# Designing a minibinder against a Hyphomicrobiales regulator

The target is a putative transcriptional regulator from Hyphomicrobiales, and the sequence used here may be a single domain of it. The binding site is mostly helical, with an adjoining loop and a short stretch of strand.

Target sequence: MSLTIGELSRQAQVKVPTIRYYEQIGLLAEPTRTEGQQRRYDVGDVRRLNFIRHARELGFEVEAIRQLLDLTGAPDRACGEVHEITKAHLDEVNDKIARLTALRDELEAMVACDHRKISECRIIEVLADHGQCRHDRH

The starting design is a helical minibinder of 74 residues: SRAMREIMAILAEAWRRYGGNQDALFEFMAEQMKKLVRSKNRAEKKEVIEEAKNFFGMDDEDVRKMLRELKALL

Backbone model:
């Protein structure tokens, strides 16, 4: 079944300017046109846009998505390169988790601080020096 | 055409700034299109609007709204 660009946009949840941008940079093939010069898309275009959208949601950049799409056209060689691209993204996610974990620990220490005396509370030190929020008891 | 090149330049800049946020991308693009049309004489405004219709199509509600706003600047 053929779709207009507006129908494609709604089905793939990708706005029209983004679809047109993807066409300009070659992530999506240029569509066929009817005799009335309307662009027509098919279910394959919906599937390709869904793939691009999900990869963007996972944090892949456009060049990585291009590499993944190129690999789907050559199935015999795909596994190792997909693995490397995915592993690089996983490393990025793990690094972000580590930084957020450190921040969580700092905030937990601030919340748990007993305000019996200001001189004993690192919350005042944290407010004065944003880079340190945990009291080291060594 | 010059109008087409200007539209594509706006889209490329919108992507550079907001490519990960489709709503922000559209809003920026729409504002830049209004600025472009305001900077033109009447004949050039018509050319830009016609090229935008050809480039984006007419079957999306957000695009139709933007095109109506551009035509109001004639």
């Amino acid at each position: 079944m053929s779709l207009t660009i507006g129908e494609l946009s709604r089905q793939a949840q990708v706005k029209v300017p983004t679809i047109r941008y993807y066409e300009q940079i070659g992530l999506l093939a240029e569509p066929t046109r009817t005799e009335g010069q309307q662009r027509r898309y098919d279910v394959g275009d919906v599937r390709r846009l869904n793939f691009i959208r999900h990869a963007r949601e996972l944090g892949f950049e456009v060049e990585a998505i291009r590499q993944l799409l190129d690999l789907t056209g050559a199935p015999d060689r795909a596994c190792g390169e997909v693995h490397e691209i995915t592993k690089a993204h996983l490393d990025e996610v793990n690094d972000k988790i580590a930084r957020l974990t450190a921040l969580r620990d700092e905030l937990e220490a601030m919340v748990a601080c007993d305000h019996r005396k200001i001189s004993e509370c690192r919350i005042i030190e944290v407010l004065a020096d944003h880079g340190q929020c945990r009291h080291d008891r060594h | 055409s010059r109008a087409m090149r200007e539209i594509m330049a706006i889209l490329a800049e919108a992507w550079r700034r907001y490519g990960g946020n489709q709503d922000a991308l559209f809003e920026f693009m729409a504002e830049q299109m209004k600025k472009l049309v305001r900077s033109k004489n009447r004949a050039e405004k018509k050319e830009v609007i016609e090229e935008a219709k050809n480039f984006f199509g007419m079957d999306d509600e957000d695009v139709r709204k933007m095109l109506r706003e551009l035509k109001a600047l004639l």

All structures and outcomes described here are computed, and none has been confirmed by experiment.

In the starting model, binder L11, F26, M29 and F56 gather around target P17, while binder W15 lies against target T18, Y21 and Y22. Binder F56, D60 and V63 touch target V16, and binder D23 and D62 form salt bridges with target K15. Each candidate is made from the running best and compared with it.

## Around target P17 and its neighbours

Candidate 1 carries W15I/Q22W, and predicted binding is greatly reduced. In the starting design, W15 on binder helix 1 covers the target's tyrosines, while Q22 on helix 2 hydrogen-bonds to target T18 and the backbone of target K15. The variant cannot be placed reliably on the target, so its contacts are unknown. Isoleucine offers less surface than tryptophan, and a bulky ring may fit poorly in the glutamine's polar niche, but the two effects cannot be separated. Neither substitution is kept.

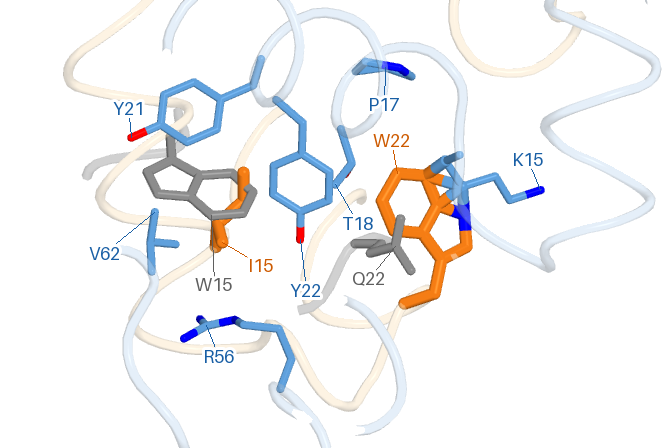
Binder W15I and Q22W near target K15, T18, Y21 and Y22, with old side chains in gray, new ones in orange and target residues in blue. Dashes in these pictures mark polar contacts in a single prediction; the text counts only contacts that most of the models share.

Candidate 2, F55D, is predicted to bind far more weakly. F55 on binder helix 3 rests against target R20 and Q24, and its backbone hydrogen-bonds to target R20 and R39. With aspartate, no dependable binding arrangement emerges. An acid near arginines may look attractive, but this short, charged side chain probably cannot replace the ring's nonpolar packing. The starting design remains the running best.

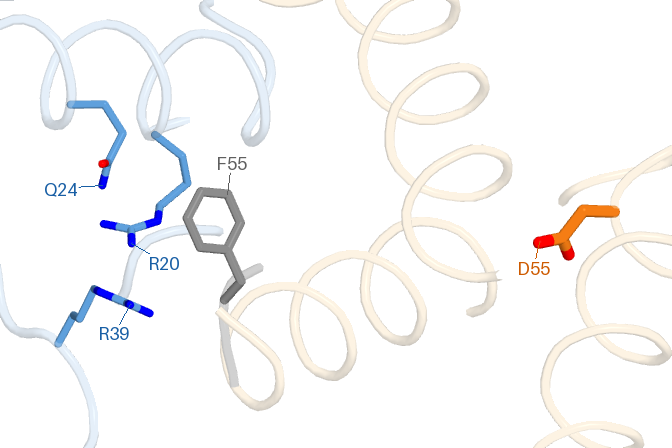
Binder F55D, overlaid on the earlier design's pose, beside target R20, Q24 and R39.

With F26M, candidate 3, predicted binding is improved. Both side chains reach target P17 from binder helix 2, and the new contacts appear elsewhere: binder W15 meets target R56, and binder L25 meets target P17. In these surroundings, a flexible methionine may let neighbouring residues settle more easily than a rigid ring does. This candidate becomes the running best.

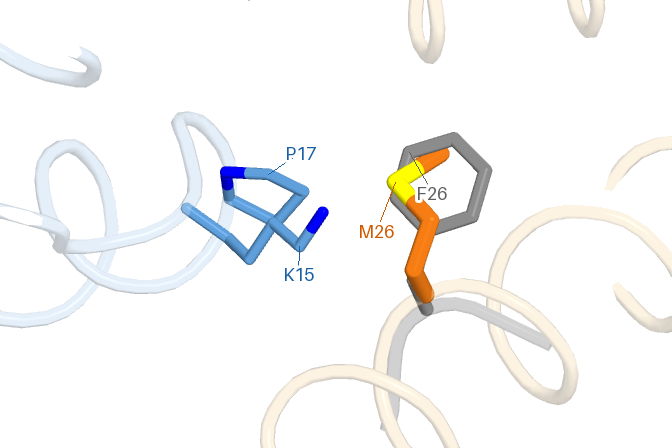
Binder F26M beside target K15 and P17.

Candidate 4 makes the substitution W15F and leaves predicted binding essentially unchanged. Phenylalanine keeps the tryptophan's contacts with target Y21, Y22, R56 and V62, and also touches target T18. The larger ring system therefore seems unnecessary for covering this patch. With no clear gain, the running best keeps W15.

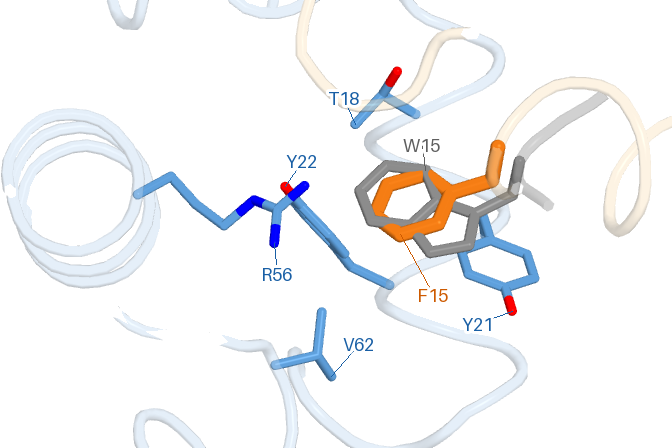
Binder W15F among target T18, Y21, Y22, R56 and V62.

Candidate 5, M29F/F56L, is predicted to bind more tightly. Binder M29 only grazes target P17, whereas F29 sits firmly against it. On helix 3, binder L56 retains the phenylalanine's contacts with target V16 and P17 and adds target R20. Elsewhere, binder M8 and A12 meet target Y21, and binder W15 hydrogen-bonds to target Y22, although packing is lost between binder Q22 and target K15 and between binder L25 and target P17.

Enlarging one side chain while shrinking another may give a better fit around the proline, but neither substitution can be credited alone. Both join F26M in the running best.

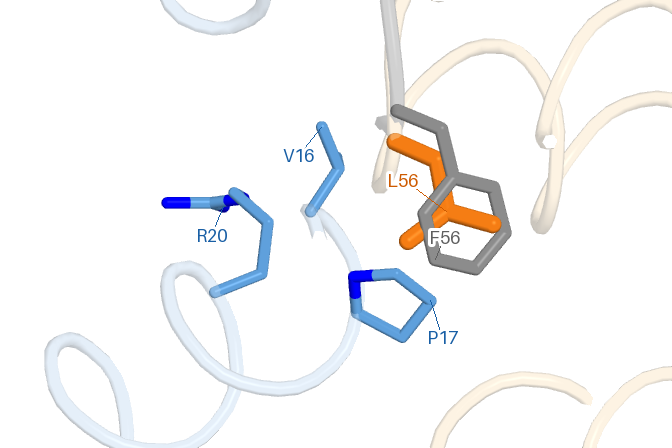
Binder F56L beside target V16, P17 and R20.

Candidate 6 is the reversal M26F, which is predicted to be tolerated. Either residue touches target K15 and P17, though binder L56 loses its contact with target R20. The earlier advantage of methionine is no longer evident, perhaps because binder F29 and L56 have reshaped the packing nearby. A preference seen in one design need not hold in another. M26 stays.

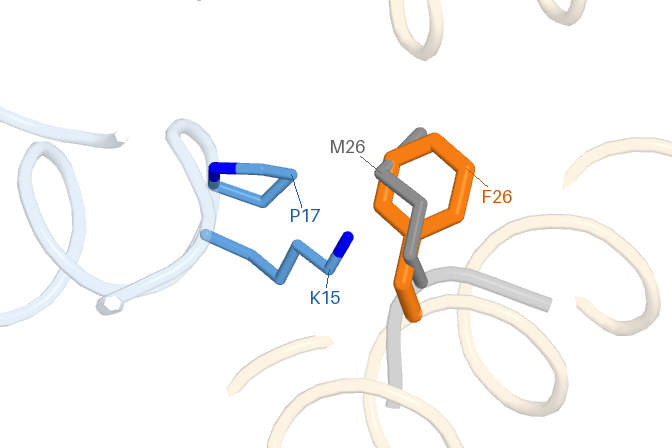
Binder M26F next to target K15 and P17.

## The target's Y21, Q24, V16 and R56 surfaces

For candidate 7, M8Q, predicted binding is about the same. M8 on binder helix 1 touches target Y21 and Q24, while glutamine reaches only Q24. Binder A12 also leaves target Y21, and binder W15 loses its hydrogen bonds to target Y22 and R56. In exchange, hydrogen bonds form from the backbone of binder G19 to target R56 and from binder D59 to target T4, and binder Q22 again leans on target K15. These shifts may roughly cancel, and M8 is retained.

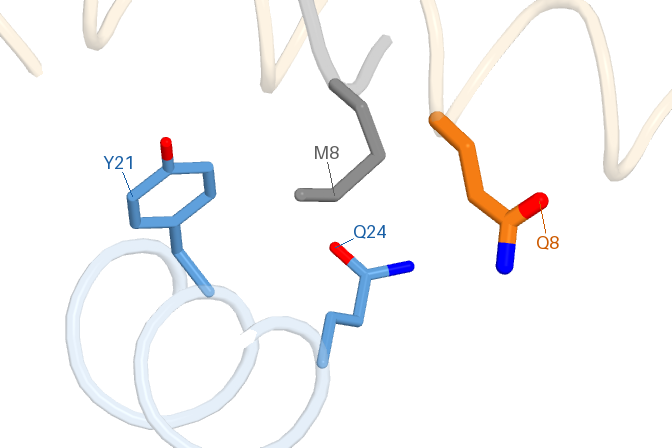
Binder M8Q beside target Y21 and Q24.

Candidate 8, F55L, is expected to hurt binding severely. Leucine preserves the backbone hydrogen bond to target R20 but loses the ring's packing against target R20 and Q24. Helix 1 is affected too: binder M8 leaves target Y21, and binder W15 and R16 lose their backbone hydrogen bonds to target R56. In this particular design, the ring may help seat the binder as a whole. F55 stays.

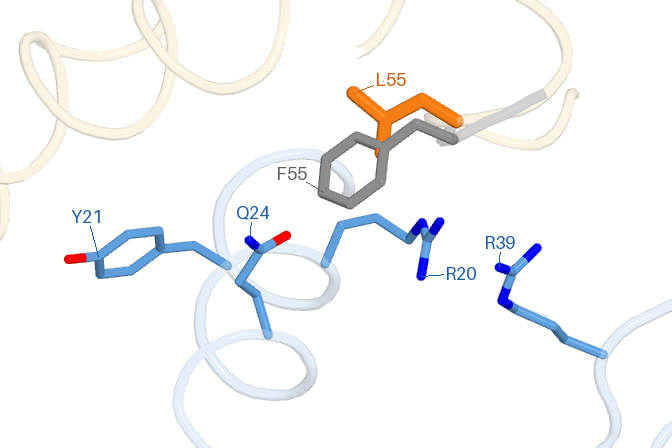
Binder F55L with target R20, Y21, Q24 and R39.

D60M, candidate 9, is predicted to be highly damaging. D60 lies in the binder loop between helices 3 and 4 and touches target V16. The methionine variant yields no trustworthy model of the complex. The aspartate's modest contact does not explain so large an effect, although a long side chain might be awkward to accommodate here. The substitution is dropped.

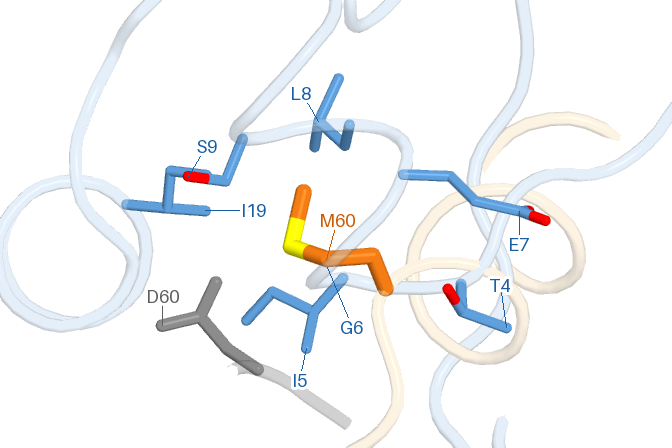
Binder D60M, superimposed on the earlier design's pose, near target T4, I5, G6 and S9.

Candidate 10 introduces W15E, which is predicted to be advantageous. Glutamate gives up the tryptophan's contacts with target V62 and I65 but still lies against target Y21, Y22 and R56. It also maintains a hydrogen bond to target Y22 and the backbone hydrogen bond to target R56, and it adds a salt bridge with that arginine.

Glutamate's methylene groups can pack while its carboxylate pairs with a positive charge, and that pairing plausibly outweighs the lost hydrophobic surface. The running best now carries W15E/F26M/M29F/F56L.

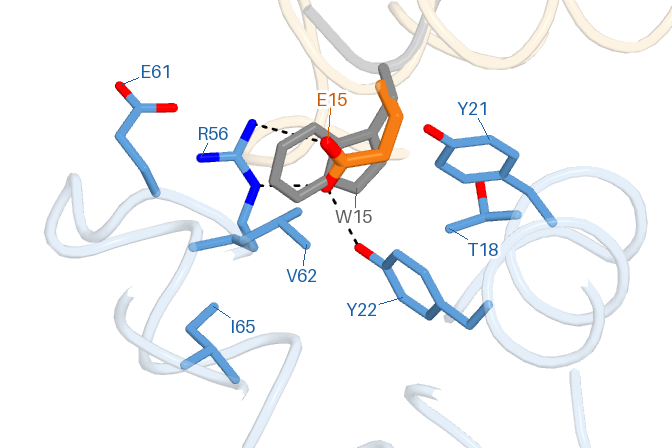
Binder W15E among target Y21, Y22, R56, V62 and I65.

## The target's K15 loop and the interface edges

Candidate 11 combines A9E/D23E, with no appreciable change in predicted binding. Binder position 9, on helix 1, makes no consistent contact with the target as either alanine or glutamate. At binder position 23, the longer acid preserves the salt bridge with target K15, so the interface chemistry is much as before. Neither substitution is carried forward.

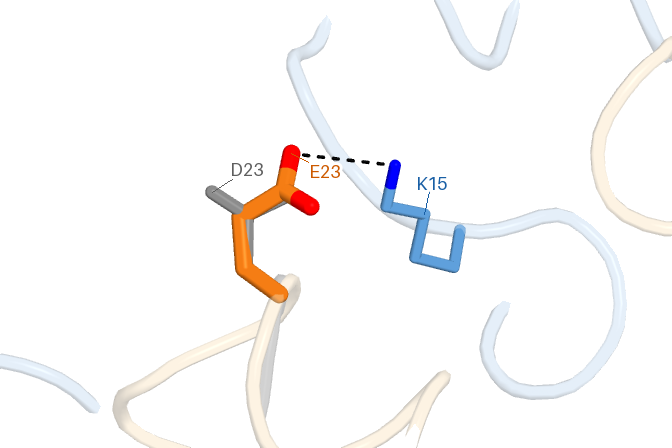
Binder D23E beside target K15.

Candidate 12, Q22E, is predicted to be tolerated. Like glutamine, glutamate touches target V14 and T18 and hydrogen-bonds to target T18 and the backbone of target K15. The two side chains have nearly the same shape and both accept hydrogen bonds, which may matter more here than charge. The running best keeps Q22.

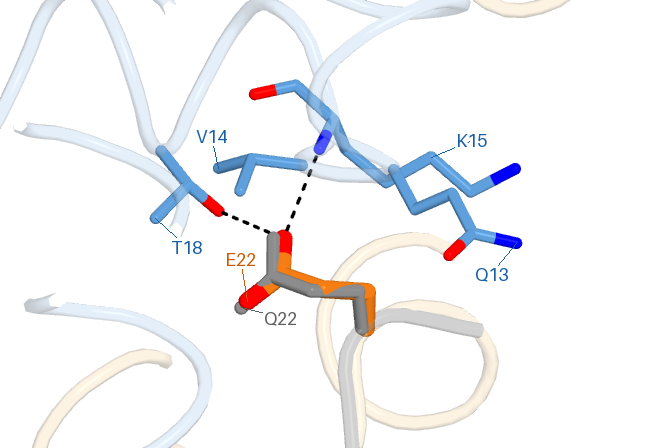
Binder Q22E with target Q13, V14, K15 and T18.

Candidate 13 applies F55L to the current running best, and predicted binding is about the same. Leucine loses the contact with target Q24, but this time it keeps its packing against target R20 as well as the backbone hydrogen bond.

The only sequence difference from candidate 8 is binder E15 in place of W15. Its salt bridge may steady the complex enough to make the ring at binder position 55 dispensable. Leucine brings no clear gain, however, so F55 is retained.

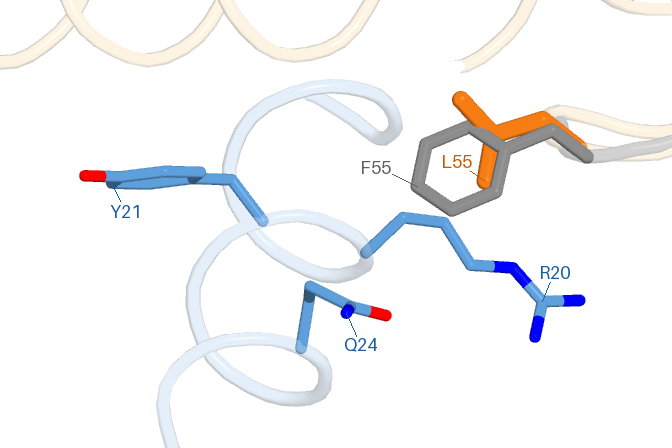
Binder F55L beside target R20, Y21 and Q24.

In candidate 14, D60L is expected neither to help nor to hurt. Leucine keeps the contact with target V16 and adds one with target G6, so this design does not appear to need a charge there. The contrast with D60M could reflect side-chain shape or the arrival of binder E15, since both differ between the two candidates. D60 remains.

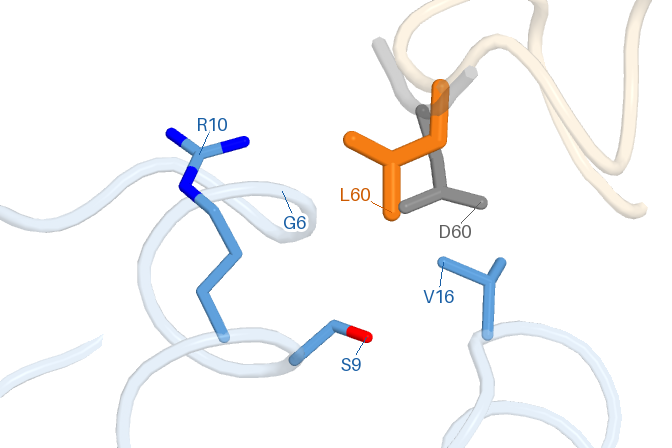
Binder D60L near target G6, S9, R10 and V16.

Candidate 15, M8L/G20R, is predicted to bind much more weakly. In the running best, binder M8 lies against target Y21 and Q24, and binder G20, in the loop after helix 1, just brushes target R56 and E57. No reliable placement is found for the variant. Arginine could crowd the loop or repel target R56, and a branched leucine could fit poorly where methionine lay, but either substitution might be responsible. Both are discarded.

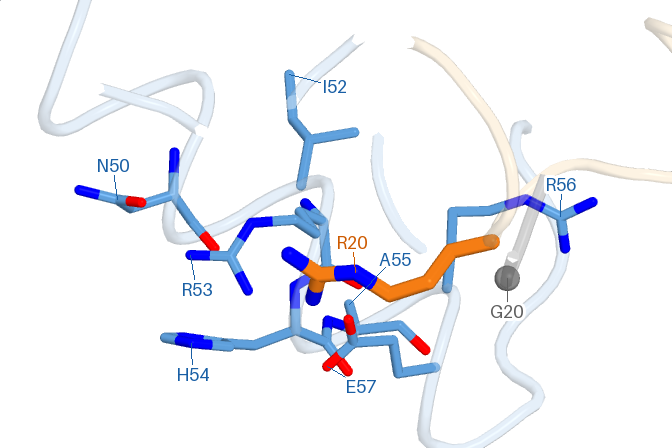
Binder G20R, overlaid on the earlier design's pose, near target R53, H54, R56 and E57.

With M26S, candidate 16, predicted binding holds steady. Serine still touches target K15 but no longer reaches target P17, and binder D59 gains a hydrogen bond to target Q38. Binder L11, F29 and L56 may cover the proline well enough without a large residue at position 26. The running best keeps methionine.

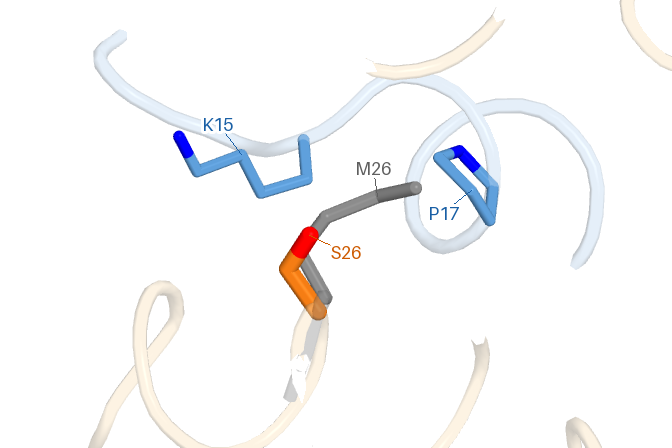
Binder M26S beside target K15 and P17.

Candidate 17 carries D62Q, which is predicted to be tolerated. On binder helix 4, the salt bridge with target K15 gives way to a hydrogen bond and packing against the same lysine, which binder Q22 now also rests against. A neutral polar partner seems sufficient, possibly because binder D23 still supplies a negative charge. D62 is kept.

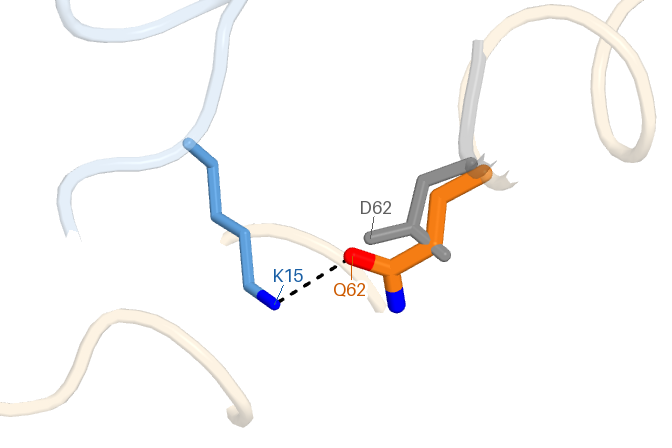
Binder D62Q next to target K15.

Candidate 18 is D23E alone, and predicted binding is effectively unchanged. Either acid forms the salt bridge from binder helix 2 to target K15, in agreement with candidate 11. The flexible lysine can probably adjust to the extra methylene group. The running best stays as it is.

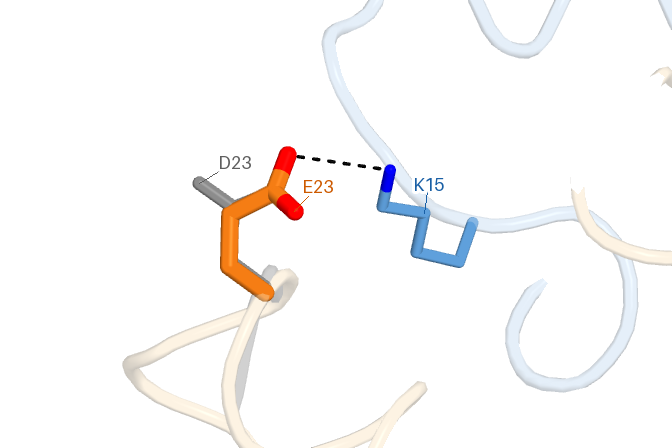
Binder D23E with target K15.

## The whole interface

The best design overall is candidate 10, which carries W15E/F26M/M29F/F56L and is predicted to bind far more tightly than the starting design.

Final sequence: SRAMREIMAILAEAERRYGGNQDALMEFFAEQMKKLVRSKNRAEKKEVIEEAKNFLGMDDEDVRKMLRELKALL

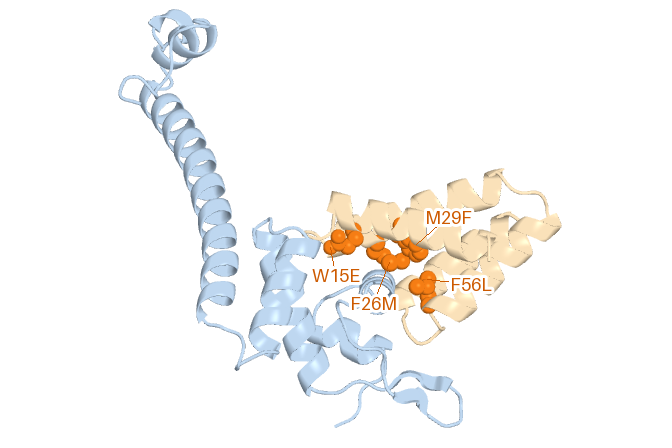
The final complex, with the target in pale blue, the binder in pale orange and the side chains that differ from the start as orange spheres.

The predictions favor a nonpolar centre over target P17 and Y21, supplied by binder M8, L11, A12, F29 and L56, with the last two supported only as a pair. With that pair present, binder position 26 accepts methionine, phenylalanine or serine in the designs examined. At binder position 15, glutamate is favored over tryptophan, apparently because it both packs against the target's tyrosines and pairs with target R56. Phenylalanine is the safer choice at binder position 55, against target R20 and Q24, since leucine is tolerated only alongside E15.

Around target K15 and T18, the models suit polar partners: glutamine or glutamate at binder position 22, either acid at 23, and aspartate or glutamine at 62. Beside target V16, binder position 60 accepts aspartate or, in the final design, leucine.

The predictions argue against aspartate at binder position 55, methionine at 60, and the pairs W15I/Q22W and M8L/G20R. Each of these warnings comes from a single sequence background, and at this interface the cost of a substitution can depend strongly on the rest of the binder.